A binder for glutaredoxin had to solve a problem of mixed chemistry. The site on this small redox protein presented exposed aliphatic side chains and tyrosine rings among arginines and other polar groups. Covering nonpolar surface is generally favorable, but a polar group that loses its water needs a new partner, so the two had to be accommodated side by side.

The target sequence was: MPKIEIYTTRICPYCLRAKALLSDKGVGFKEIDVNAGPDLRQEMMKRANGGYTVPQIFINEEHIGGCDDLYALERAGQLDGKLAV

The starting design, a minibinder of 66 residues, was: SPQEFRNMLRINAYMAGIEALAEAGDREGARELIRRYIEFYKETHDDMTDERAEYMIRIIEDIVLN

Folding the sequences together gives this model.
């Protein structure tokens, strides 16, 4: 099973949209609410090379990007390959 | 970008306002603000259709009011 982490806020539409795609693929993911602790947005920014918007998605430690980046992989037929490892 | 940052600040303000209204028991106020929040999202995100927006409104209402 792939290790998937997604940084979110609670009622973020693009976060909900990204999670819907991952759920449709039948994979589990760890959701990290950046508001749940004082340092979580900064931790996200470090891992995302300065990206400060949510969502930020990581698959097996690889930074995928945000919702648009996840859907671009799907449109290119590349998301299944990343999820298989 | 400065515009992306300002949009993020507005989104955070909408979320805080929605949660405050729900906590105060103002369910109709929360519903109205959720609709305004999603309208803002549609204005700034080209791929948000009316059908998708209504779906998001219902999910957000369920999250904050139930």
């Amino acid at each position: 099973m792939p290790k998937i982490e997604i940084y979110t806020t609670r009622i973020c539409p693009y976060c909900l949209r990204a999670k819907a795609l991952l759920s449709d693929k039948g994979v589990g993911f760890k959701e990290i609410d950046v508001n749940a602790g004082p340092d979580l947005r900064q931790e996200m920014m470090k891992r995302a090379n300065g990206g400060y918007t949510v969502p930020q998605i990581f698959i097996n430690e690889e930074h995928i990007g945000g919702c648009d980046d996840l859907y671009a992989l799907e449109r290119a037929g590349q998301l299944d390959g990343k999820l298989a490892v | 970008s400065p515009q992306e940052f300002r949009n993020m600040l507005r989104i955070n303000a909408y979320m805080a306002g929605i949660e405050a209204l729900a906590e105060a028991g103002d369910r109709e106020g929360a519903r109205e603000l959720i609709r305004r929040y999603i309208e803002f999202y549609k204005e700034t995100h080209d791929d948000m259709t009316d059908e998708r927006a209504e779906y998001m409104i219902r999910i957000i209402e369920d999250i904050v009011l139930n």

All structures and changes in binding described here were computed, and none was measured at the bench.

In the starting model, the binder's first helix ran past the target's Y52 and its loop residues T9, R10 and I11. The second helix and the following loop covered the target's I11, P13 and Y14, while the third helix extended the interface to its L16 and R17. Each trial modified the best design so far, called the template, and was compared with it.

Trial 1 changed E to L at position 4, in the first helix, and V to E at position 64, in the third. The variant's affinity was estimated to be far lower than the template's. The binder's E4 had only grazed the target's Y52, and V64 the target's R10 and I11, yet the variant could not be placed reliably. Such marginal contacts did not explain the loss.

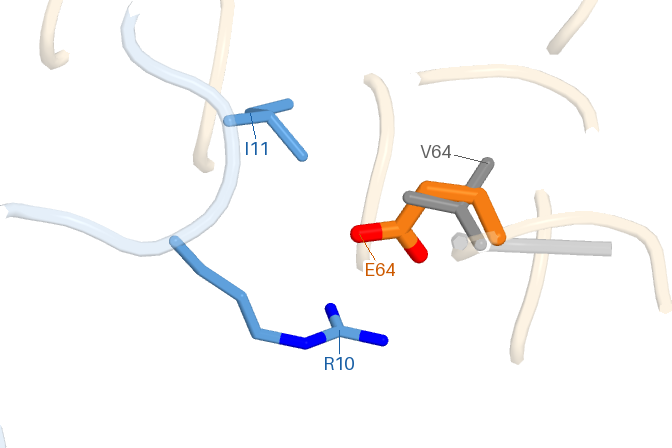
V to E at position 64, overlaid on the earlier pose, with the old side chain gray, the new one orange and the target's R10 and I11 blue. Here and below, any dashes link polar atoms that lie close in one sampled model; the description keeps to bonds found in a majority of the models.

Trial 2 combined E to D at position 19, in the first helix, with H to I at loop position 45. This pair registered as a regression in predicted binding. The binder's E19 had formed a salt bridge with the target's R10, and H45 had rested against the target's Y14. Without a dependable model of the variant, this trial alone could not say which change mattered.

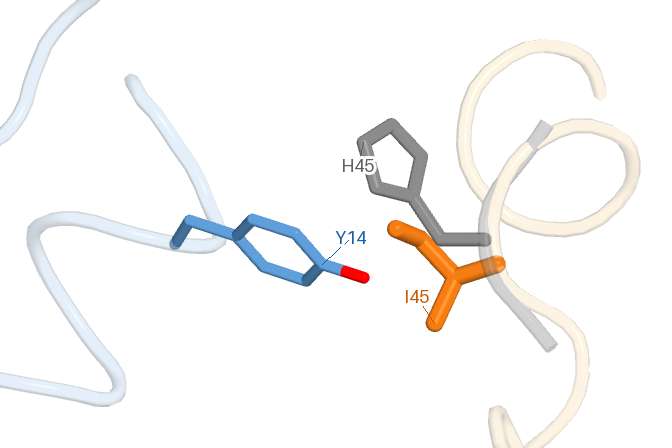
H to I at position 45, overlaid on the earlier pose beside the target's Y14.

Trial 3 made E to D at position 19 alone. Predicted affinity showed no real departure from the template, which was retained. The shorter carboxylate still reached the target's R10, and the binder's M8 gained contact with the target's R41. By inference, isoleucine at position 45 had been the likelier liability in trial 2.

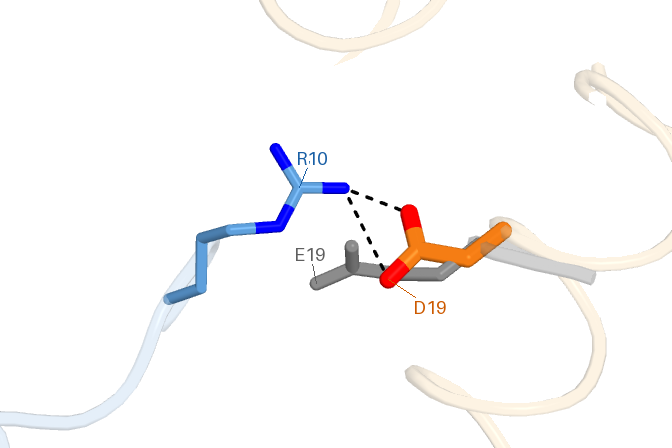
E to D at position 19, with the target's R10.

Trial 4 changed I to M at position 18, in the first helix. The computed effect on binding was strongly detrimental. The binder's I18 had lain against the target's I11, and the variant had no well-defined binding mode. Since both side chains are hydrophobic, the compact, branched shape of isoleucine probably mattered.

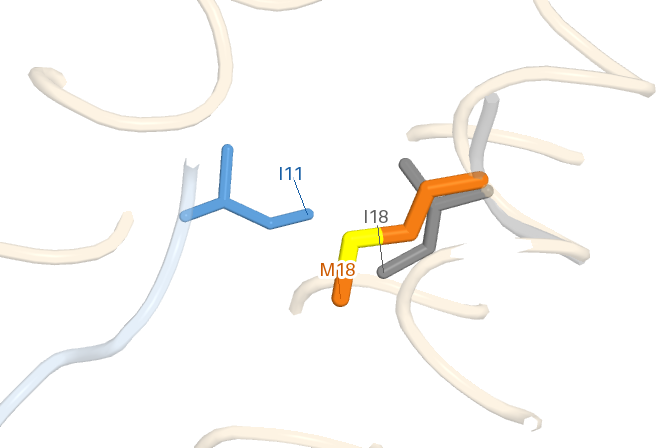
I to M at position 18, overlaid on the earlier pose beside the target's I11.

Trial 5 changed E to W at position 4 and M to L at position 15, both in the first helix. Estimated affinity was close to the template's, and neither substitution was kept. The tryptophan lay against the target's Y52, while the leucine held the target's I11 but lost T9. Additions elsewhere, including a hydrogen bond from the binder's N12 to the target's N35, brought no net advantage.

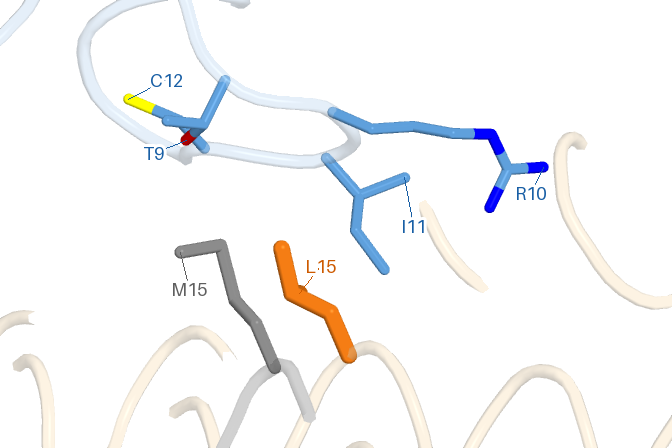
M to L at position 15, with the target's T9, R10, I11 and C12.

Trial 6 changed M to F at position 56 and I to E at position 59, both in the third helix. The result was a large improvement in predicted binding, and the variant became the template. Like the methionine, F56 contacted the target's P13, L16 and R17, but its rigid ring may have covered them better. Position 59, previously against the target's L16, now only brushed it, perhaps leaving its carboxylate in water. The credit could not be divided between the substitutions.

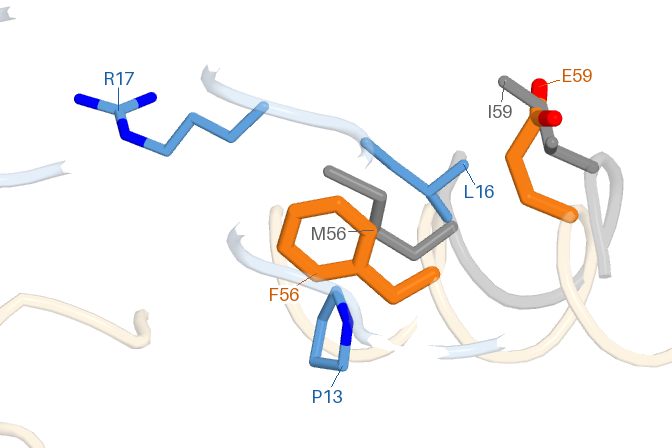
M to F at position 56 and I to E at position 59, with the target's P13, L16 and R17.

Trial 7 paired M to W at position 15 with I to M at position 63, in the third helix. Predicted affinity declined steeply from the new template. The binder's M15 had touched the target's T9 and I11, while I63 had met the target's R10 and L16, with a backbone hydrogen bond to the arginine. No trustworthy complex emerged, and either the indole's bulk or methionine's flexibility could have been responsible.

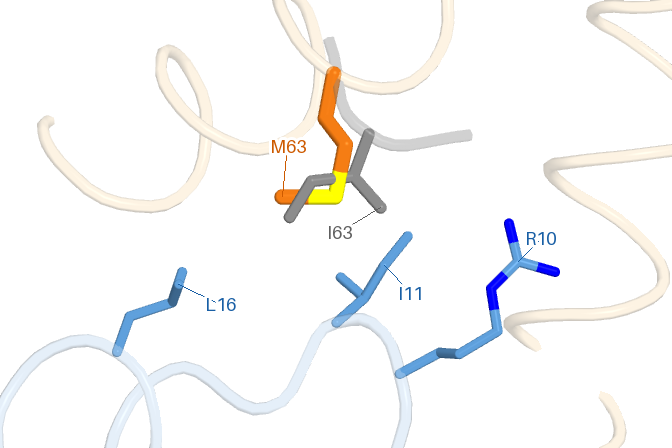
I to M at position 63, with the target's R10, I11 and L16.

Trial 8 changed Y to F at position 37, in the second helix, and V to P at position 64. The modelled effect on binding was severely detrimental, leaving the binder's placement uncertain. Its Y37 had covered the target's I11 and P13 and hydrogen-bonded to the I11 backbone. Phenylalanine lacks the hydroxyl for such a bond, and proline tends to disrupt helices, so both substitutions were suspect.

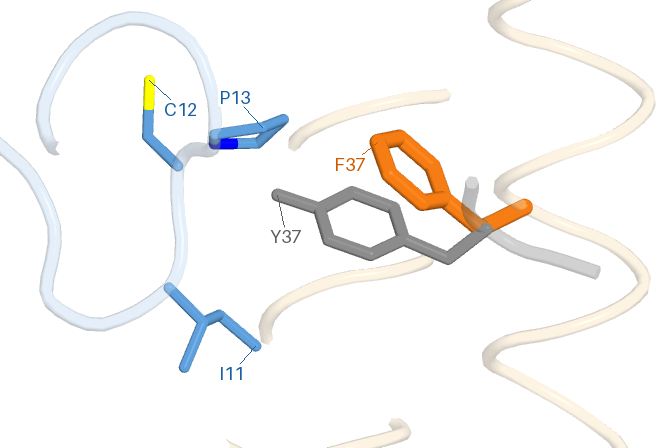
Y to F at position 37, overlaid on the earlier pose beside the target's I11, C12 and P13.

Trial 9 changed E to S at position 4 and I to V at position 60, in the third helix. Affinity was estimated to be lower than the template's. The serine remained at the fringe of the target's Y52 and the valine still met its I11, but the binder's I38 lost contact with the target's P13. A small shift in packing was plausible, though its source was unresolved.

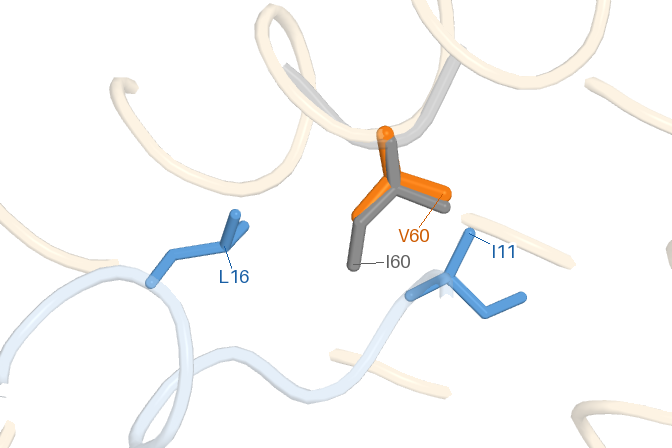
I to V at position 60, with the target's I11 and L16.

Trial 10 combined the reversion F to M at position 56 with I to Y at position 60. This was a major regression in predicted binding, with no reliable arrangement of the chains. The binder gave up the ring over the target's P13, L16 and R17, and acquired a much larger side chain where I60 had met the target's I11. Crowding there may have compounded the reversion.

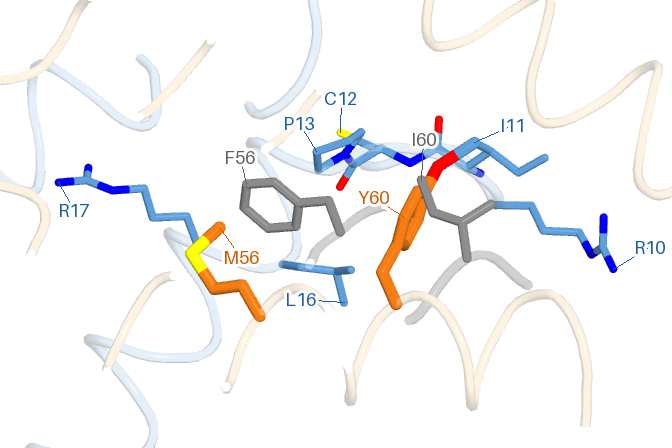
I to Y at position 60 and F to M at position 56, with the target's R10, I11, C12, P13, L16 and R17.

Trial 11 changed M to I at position 8, in the first helix, and H to Y at position 45. Computed affinity declined from the template. The isoleucine reached the target's T53 as well as Y52, and the tyrosine stayed against the target's Y14. Elsewhere, however, the binder's M48 and I63 parted from the target's Y14 and L16, respectively, suggesting that local fit had come at a cost to other positions.

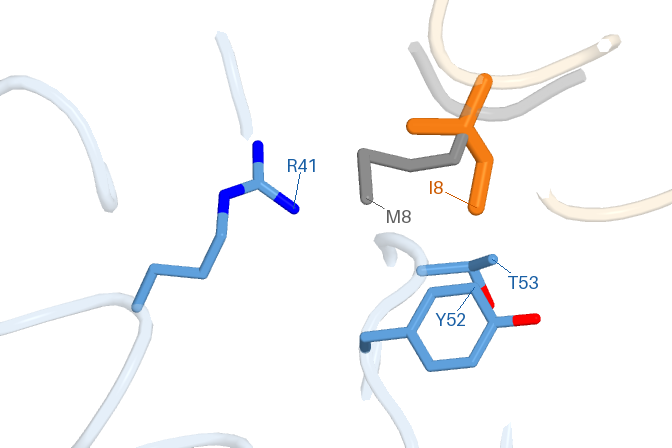
M to I at position 8, with the target's R41, Y52 and T53.

Trial 12 changed E to F at position 19 and R to M at position 52, in the third helix. The predicted effect on binding was favorable, and both substitutions entered the template. F19 traded a salt bridge for packing against the target's R10 and I11, while the binder's I63 lost its backbone hydrogen bond to that arginine. The binder's R52 had placed positive charge near the target's R17. Methionine lay against the same residue without the charge, which plausibly relieved repulsion.

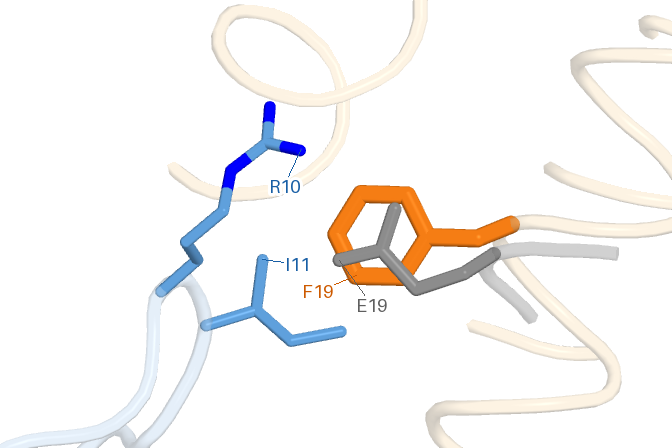
E to F at position 19, with the target's R10 and I11.

Trial 13 changed only H to M at position 45. Estimated affinity was lower than the template's. Methionine still touched the target's Y14, but the binder's D47 no longer packed against that ring. Together with the isoleucine and tyrosine variants, this suggested that histidine helped to arrange the binder's loop.

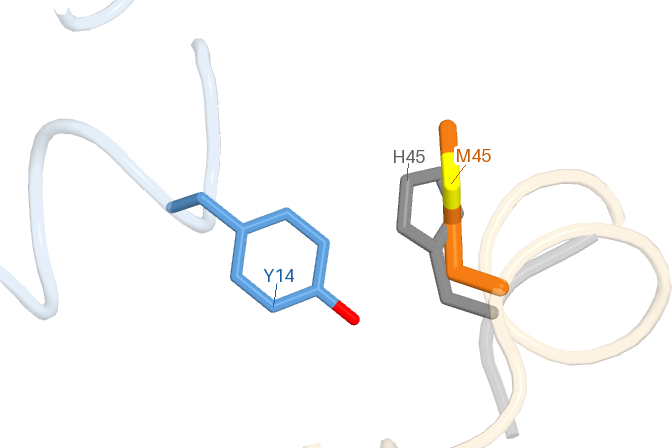
H to M at position 45, with the target's Y14.

Trial 14 changed M to E at position 15. It registered as an improvement in predicted binding and was carried forward. Glutamate preserved the packing against the target's T9 and I11 and added a hydrogen bond to T9. Its methylene groups apparently did the work of methionine, while its carboxylate supplied a polar partner.

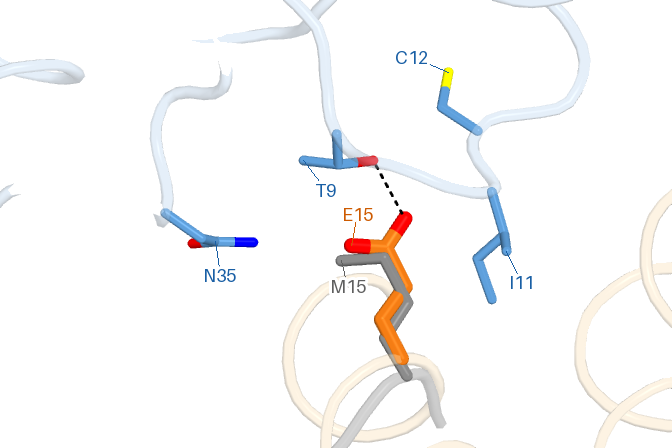
M to E at position 15, with the target's T9, I11, C12 and N35.

Trial 15 changed N to D at position 12, in the first helix, and F to E at position 19. Predicted affinity scarcely departed from the template, which stood. At position 12, a hydrogen bond to the target's R41 became a salt bridge, and E19 restored the bridge to the target's R10. These ion pairs may have repaid little more than the cost of desolvation and the contacts they replaced.

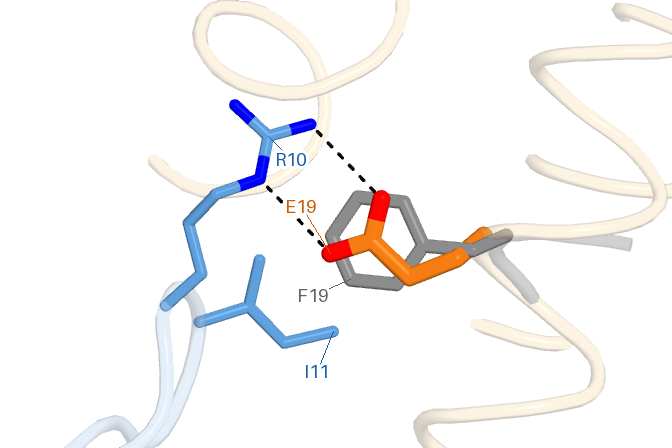
F to E at position 19, with the target's R10 and I11.

Trial 16 changed F to Y at position 5, in the first helix, and I to V at position 60. The computed effect on binding was neutral, and neither was adopted. Y5 kept the packing and backbone hydrogen bond with the target's Y52, V60 still met the target's I11, and the binder's Y37 gained a hydrogen bond to the target's C12 backbone. Valine was tolerated here, so the decline in trial 9 may have reflected the serine or the different template.

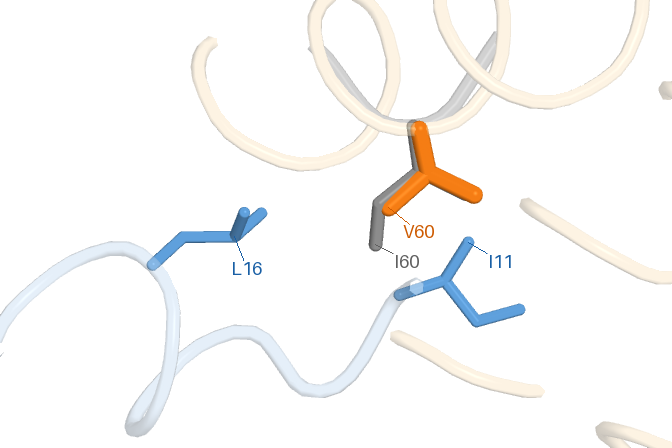
I to V at position 60, beside the target's I11 and L16.

Trial 17 changed F to Q at position 19. Affinity was estimated to be close to the template's, and phenylalanine stayed. Glutamine made no persistent target contact. The binder's Y37 lost its hydrogen bond to the target's I11, and F56 left the target's L16, but the binder's I63 regained packing and a backbone hydrogen bond with the target's R10. The ring at position 19 thus seemed dispensable, pointing to position 52 as the likelier source of the gain in trial 12.

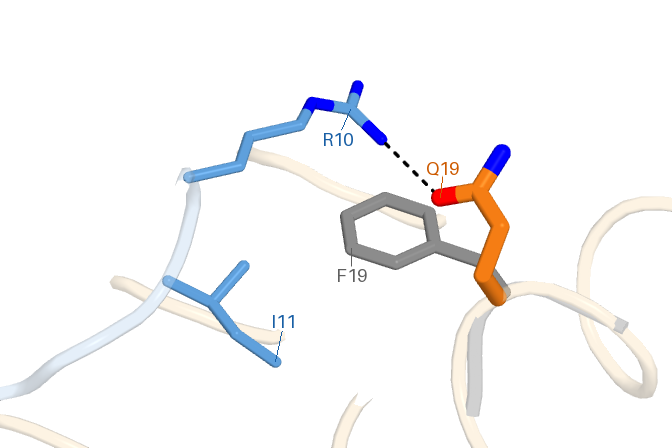
F to Q at position 19, with the target's R10 and I11.

Trial 18 changed D to A at loop position 47 and I to L at position 60. Predicted affinity fell far below the template's. Alanine lost the hydrogen bond and most of the contact with the target's Y14, and the binder's M48 left the target's P13. Leucine still touched the target's I11, making the loop substitution the more evident suspect, although it was not tested alone.

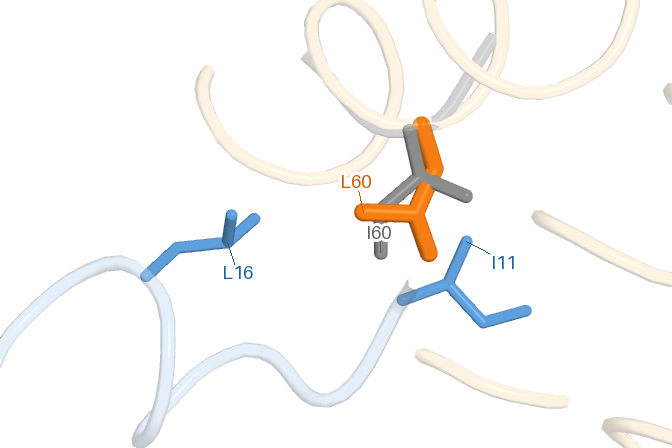
I to L at position 60, with the target's I11 and L16.

The best design overall came from trial 14. It carried E15, F19, M52, F56 and E59, had a confidently modelled interface, and was predicted to bind far better than the starting design.

Its sequence was: SPQEFRNMLRINAYEAGIFALAEAGDREGARELIRRYIEFYKETHDDMTDEMAEYFIREIEDIVLN

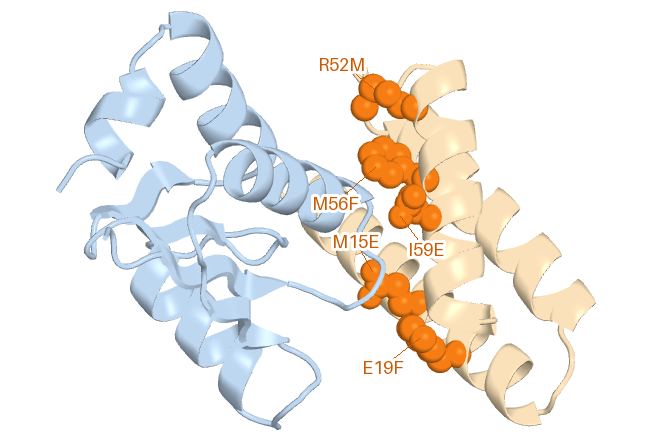
The final complex, with the target pale blue, the binder pale orange and side chains that differ from the start as orange spheres.

The predictions favored a binder that surrounded the target's I11, P13 and L16 with well-fitted nonpolar surface: branched side chains at binder positions 18, 60 and 63, tyrosine at 37, and phenylalanine at 56, introduced together with glutamate at 59. The target's Y14 was best served by the binder's H45 and hydrogen-bonding D47, alongside Y41 and M48, while the binder's F5 and M8 covered the target's Y52.

At the polar margin, the models preferred glutamate at binder position 15 for the target's T9 and, by inference, an uncharged side chain at position 52 beside the target's R17. Position 19 accepted varied chemistry, and extra salt bridges brought no evident gain. The changes to avoid were replacing the binder's H45 or putting methionine at 18 and, on the less certain evidence of paired substitutions, removing the hydrogen-bonding groups at 37 or 47, placing bulky rings at 15 or 60, or introducing proline into the third helix.